The target is Immunity protein 50 from Actinokineospora, or possibly one domain of it. Its binding site is a largely hydrophobic patch of strands and loops, with a helix and an acidic glutamate alongside.

Target sequence: MSTTQITAAEAAALLSARALPETRIHPSARNTQDHTFTFMGAFRIEATISTDDGVSALITAYAVGVRLFQYTVDQANPTMRAAGSIAGFKLAMEADLVSDPSRLVFEGEGCVPIEGCQQLHHVLPVD

Starting minibinder, 65 residues: DNEVIMRADGRAFRVRGANIFVGHIAIIGDLLAQGRPVDWDAYRREFGKYAPPEFVDLVLARLRQ

Backbone model:
Amino acid sequence: MSTTQITAAEAAALLSARALPETRIHPSARNTQDHTFTFMGAFRIEATISTDDGVSALITAYAVGVRLFQYTVDQANPTMRAAGSIAGFKLAMEADLVSDPSRLVFEGEGCVPIEGCQQLHHVLPVD
Amino acid sequence: DNEVIMRADGRAFRVRGANIFVGHIAIIGDLLAQGRPVDWDAYRREFGKYAPPEFVDLVLARLRQ
Repeated sequence: MSTTQITAAEAAALLSARALPETRIHPSARNTQDHTFTFMGAFRIEATISTDDGVSALITAYAVGVRLFQYTVDQANPTMRAAGSIAGFKLAMEADLVSDPSRLVFEGEGCVPIEGCQQLHHVLPVD
Repeated sequence: DNEVIMRADGRAFRVRGANIFVGHIAIIGDLLAQGRPVDWDAYRREFGKYAPPEFVDLVLARLRQ
């Protein structure tokens, strides 16, 4: 095996298939903050937090670029949970909107082929 | 199915399930960033589901350096 390189187009294709959603969930929202974090390399979680009229958040979870589930938490419904899977990638995640201070708390479990499962815990501040 | 043509060494390779293929690359990247061991034989077998063995070998060689 003599080559150590792949082309820039090949690298971009590898990364693009994993990384970028086509459309934001709240394209017209005002007073919003977009947060993204990853988990186990293969999962990506997006949270769009709105503070226009109380705190609410739209949470979207992806595995390998494929949307698994989406839900909203707000002050009236501060806890939501969902699970989804694709091709041996599994994610179950609860989001809790808590106060003092206002924050989103994520807890759950993700599983991937070969490496198995890990517990998810992540906190996003809400201002 | 997400199928793409990828090039290496002046050759073109057909990759099936490109999202899943790239997802495993992302998992390996996360493991390496944590200093955790990678089961290279297991990943070679898994990648073989989505890409020709010659291309898989090129990708794994790059990741291992």

No binder here has been made or tested, so all structures and binding effects are predictions. At the start, the binder's first helix sets Ile27 against the target's Ala42, Phe89 and Val112, while its second helix meets the target's Ile114 and Glu115.

With E3D and A8L in place, the binder is predicted to outperform the starting design. In the first strand, Leu8 grazes the target's Leu15, whereas alanine grazed Ile6. Loop residue 3 gains faint contact with the target's Ser2 and Thr4, and the pose shifts. Neither mutation can be credited alone, and both carry forward.

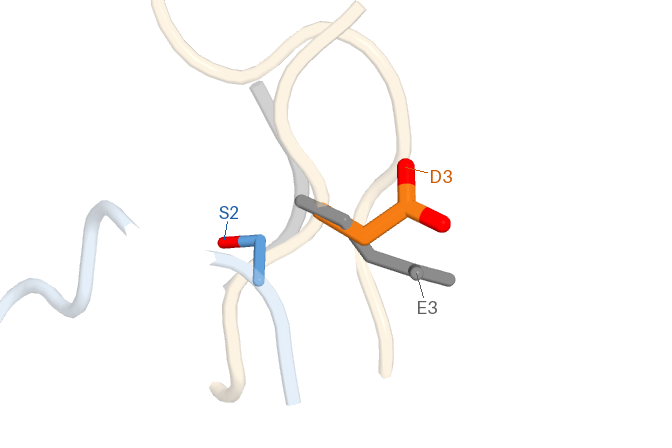
E3D near Ser2, with the old binder laid onto the new pose, the old side chain gray, the new one orange and the target residue blue. Here and below, any dashes link polar atoms that lie close in one sampled model; some don't hold up in repeat predictions, and the text doesn't count them.

With D3H and V59W, predicted binding falls below the best design so far. Position 3 loses its faint contacts, and position 59, in the third helix, stops resting on the target's Leu15. Tryptophan may be too bulky here: the binder shifts, and its Asp30 leaves the target's Met40 and Gly41.

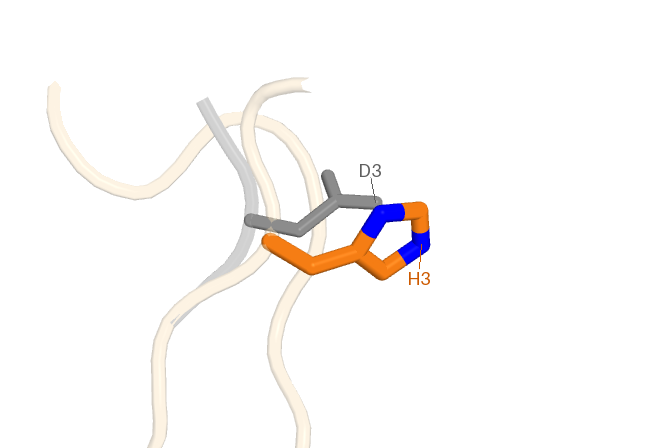
D3H, with the old binder laid onto the new pose.

Together, I27L and R36N seem to diminish modelled affinity sharply. No reliable pose emerges. The binder's loop residue Arg36 only brushed the target's Glu115 and Gln118, whereas Ile27 sat among hydrophobic side chains, making leucine's different branching the likelier cause.

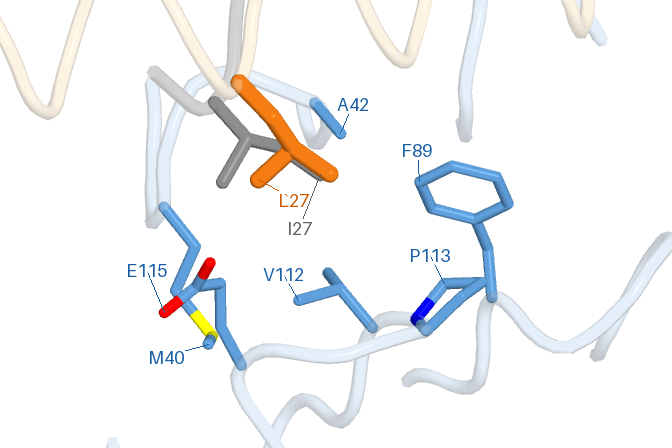
I27L among the target's Ala42, Phe89 and Val112.

For V4A with A33R, the affinity prediction comes back about level, and neither is kept. Shortening first-strand Val4 preserves contact with the target's Thr4 but gives up Gln5 and Ile6. First-helix Arg33 newly reaches the target's Arg18, though their like charges may offset any benefit.

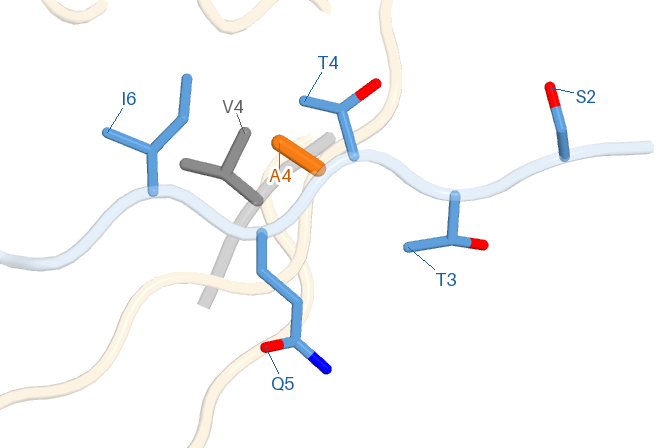
V4A beside the target's Thr4, Gln5 and Ile6.

Computed for V4N and R36L: weaker binding to the target. Both positions lose their contacts, perhaps partly because polar asparagine replaces valine's hydrophobic surface poorly. In the shifted pose, the binder's Asn19 gains a hydrogen bond to the backbone of target Val64, but its Asp30 leaves target Met40.

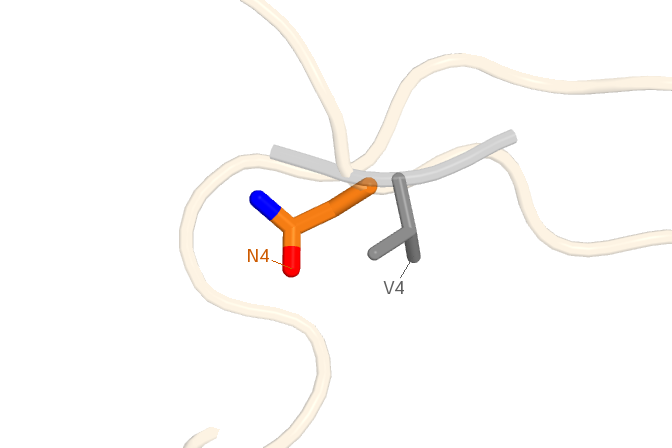
V4N, with the old binder laid onto the new pose.

The design with R7W and I27F falls far short of the best so far in predicted binding. It cannot be placed with confidence. First-strand Arg7 only skimmed the target's Ala8, so suspicion falls on Phe27, whose ring may overfill the space isoleucine occupied.

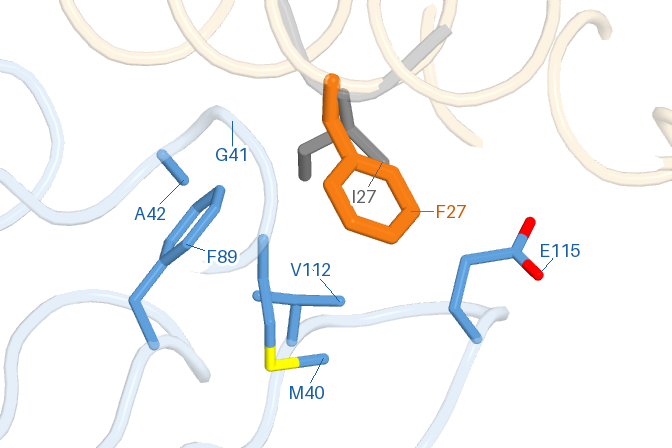
I27F, laid onto the earlier design's pose, near the target's Ala42, Phe89 and Val112.

With G29L and Y43F in place, the binder is expected to underperform by a wide margin. Its pose is uncertain. Second-helix Tyr43 lay against the target's Ile114 and Glu115 and hydrogen-bonded to the latter, which phenylalanine's side chain cannot do. Gly29 had no steady target contact, but enlarging it could disturb packing around the first helix.

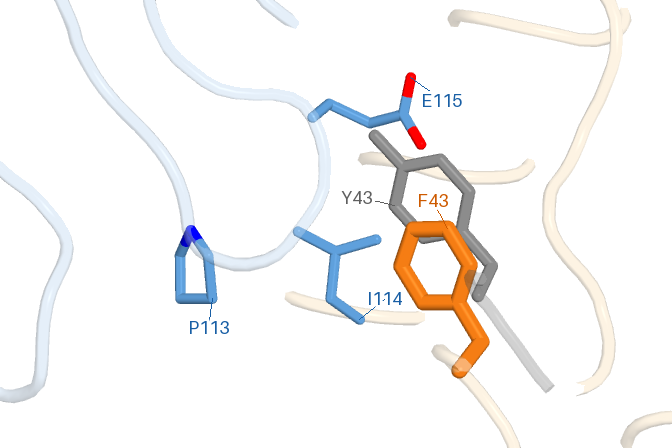
Y43F beside the target's Pro113, Ile114 and Glu115.

With L8M and L31H, computed binding falls steeply. Leu8 made only light contact with the target's Leu15, while first-helix Leu31 leaned on the target's Glu115. Histidine's rigid, polar ring may fit poorly there, but without a dependable pose the cause stays open.

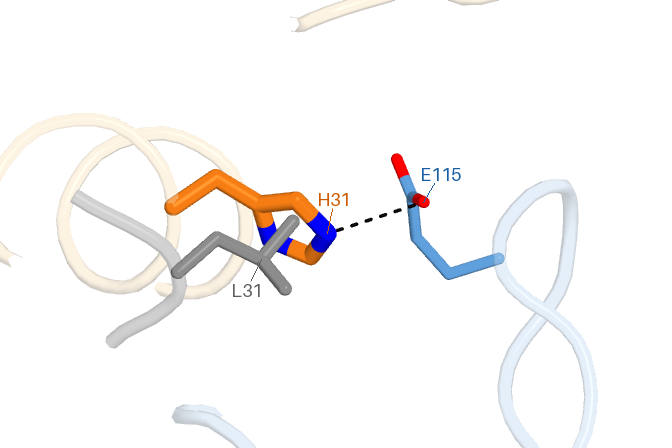
L31H next to the target's Glu115.

On its own, I20W seems to diminish predicted affinity. In the first helix, tryptophan keeps isoleucine's contact with the target's Ala87, adds a hydrogen bond to that residue's backbone and reaches Phe89. These gains do not explain the loss; accommodating the large ring may cost more than they return.

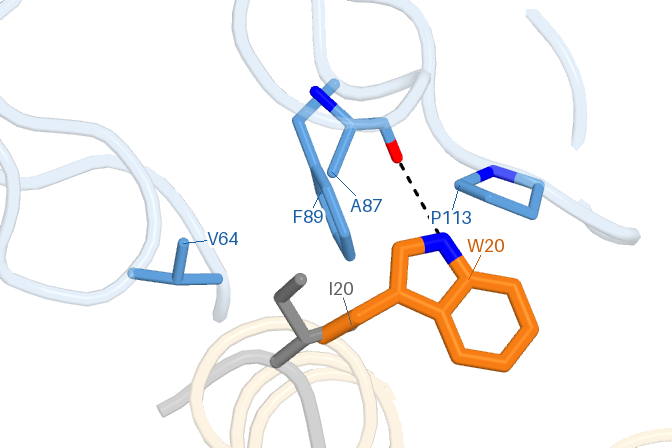
I20W near the target's Val64, Ala87, Phe89 and Pro113.

For D30W with Y43M, the affinity prediction is far lower. No trustworthy pose remains. Tryptophan may crowd the target's Met40 and Gly41, where first-helix Asp30 rested, and methionine lacks both the ring and the hydroxyl that Tyr43 offered the target. Either mutation could be responsible.

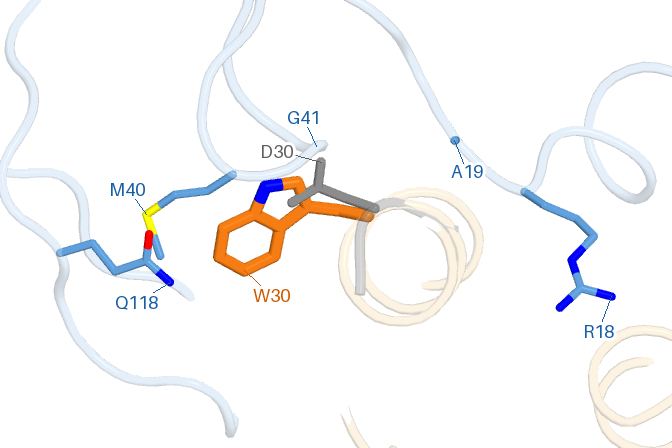
D30W, laid onto the earlier design's pose, near the target's Arg18, Met40 and Gly41.

Computed for I27V: tighter binding than the best design so far, which still carries only E3D and A8L. Valine keeps contact with the target's Val112 while letting go of Ala42 and Phe89. It branches at the beta carbon like isoleucine but is smaller. Alongside the leucine and phenylalanine designs, this suggests a snug space suited to a compact, beta-branched residue. I27V carries forward.

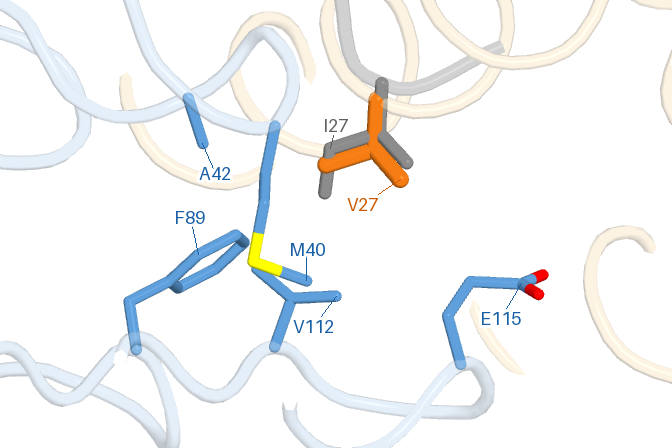
I27V among the target's Ala42, Phe89 and Val112.

The design with G23I and D30L trails this new best badly in modelled binding. Its placement is unresolved. First-helix Gly23 lay just within reach of the target's Ala42, Val64 and Phe89, probably leaving little room for isoleucine. Replacing Asp30 against the target's Met40 and Gly41 may also contribute.

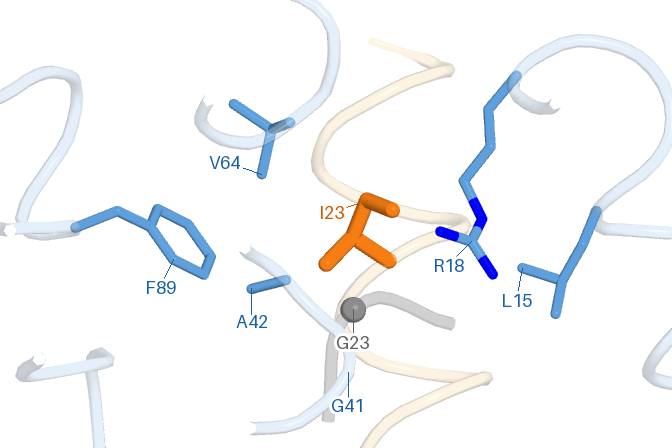
G23I facing the target's Ala42, Val64 and Phe89.

With D3N and Y43F in place, the binder is predicted to do far worse than the best design so far. Position 3 now has no steady contact as either residue. The pose shifts, and Phe43 stays on the target's Ile114 but loses both the packing and the hydrogen bond with Glu115. This points again to tyrosine's hydroxyl, although Y43F has come with another mutation both times.

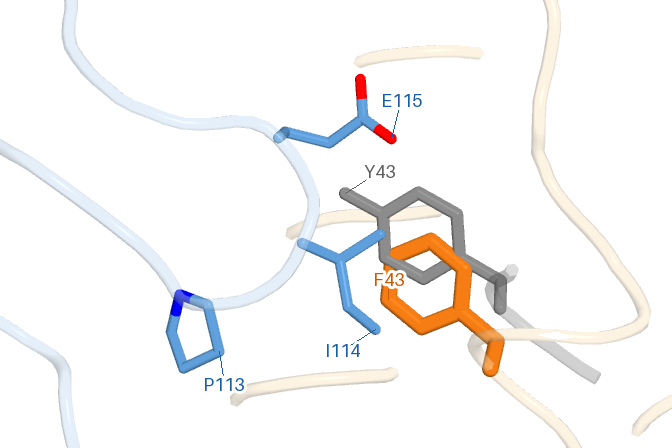
Y43F with the target's Pro113, Ile114 and Glu115.

With L31R and D39N, predicted binding rises. Long, positively charged Arg31 keeps leucine's contact with the target's Glu115 and adds a salt bridge to it. In a binder loop, Asn39 meets the target's Ile114 and forms a backbone hydrogen bond with Glu115, where aspartate had no steady contact. Removing a negative charge may ease that approach. The pose shifts and the binder's Tyr43 loses its hydrogen bond, so that bond appears dispensable once Glu115 has other partners. Both mutations carry forward, their shares of the gain unknown.

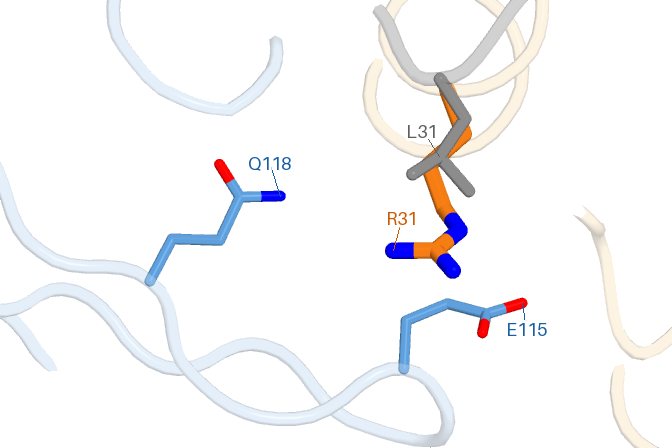
L31R beside the target's Glu115 and Gln118.

E46L seems to leave computed affinity intact and is not kept. Glutamate and leucine both rest on the target's Ile114 from the second helix, suggesting that charge matters little here. As the pose shifts, the binder's Ile5 meets target Thr3 and its Arg7 forms a backbone-to-backbone hydrogen bond with target Ile6, with no clear net benefit.

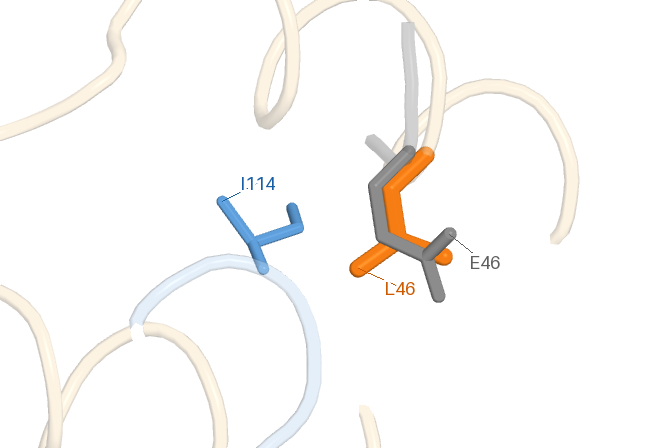
E46L against the target's Ile114.

For R36Q, the affinity prediction is essentially flat, so arginine stays. Either side chain merely brushes the target's Gln118, consistent with a loop position that contributes little in this design.

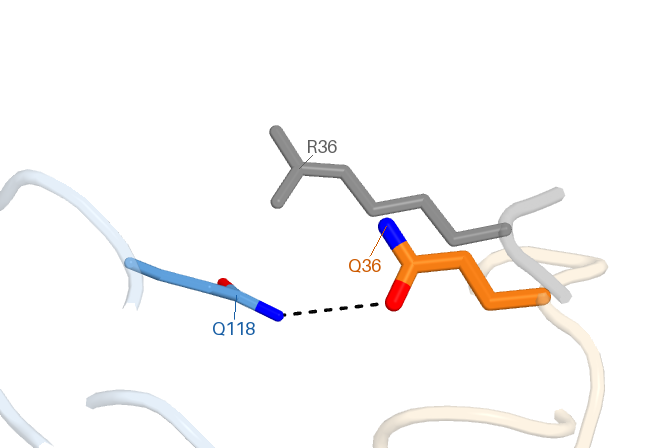
R36Q near the target's Gln118.

The best design overall combines E3D, A8L, I27V, L31R and D39N. It is predicted to bind far better than the start, with a confidently modelled interface.

Final sequence: DNDVIMRLDGRAFRVRGANIFVGHIAVIGDRLAQGRPVNWDAYRREFGKYAPPEFVDLVLARLRQ

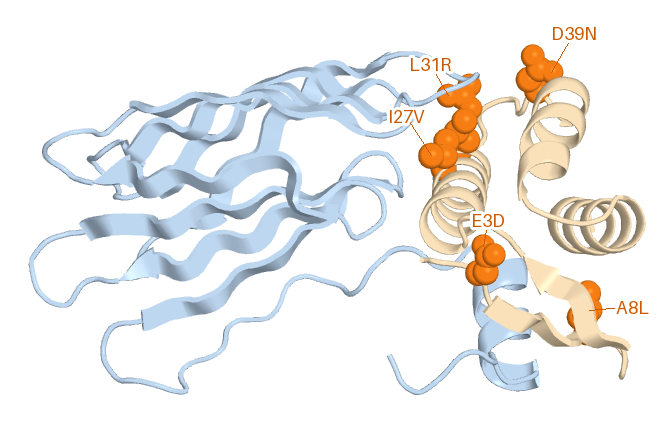
The final complex, with the target pale blue, the binder pale orange and side chains that differ from the start as orange spheres.

The predictions favor a binder whose first helix fits closely without crowding. Its Ile20 meets the target's Ala87, its His24 covers Phe89 and Pro113, its Val27 touches Val112, and its Ala26 and Asp30 rest on the loop around Gly41. Single mutations support valine over isoleucine at 27 and isoleucine over tryptophan at 20. Nearby, the binder's Leu8 and Val59 offer aliphatic side chains to the target's Leu15.

At the target's Ile114 and Glu115, the predictions favor packing combined with complementary polarity: the binder supplies a positive Arg31, a neutral Asn39 and an aromatic Tyr43, backed by Ala42 and a more tolerant position 46. They argue against extra bulk at binder positions 20, 23, 27, 30 and 59, histidine at 31, and replacing Tyr43, though most of those warnings rest on paired mutations.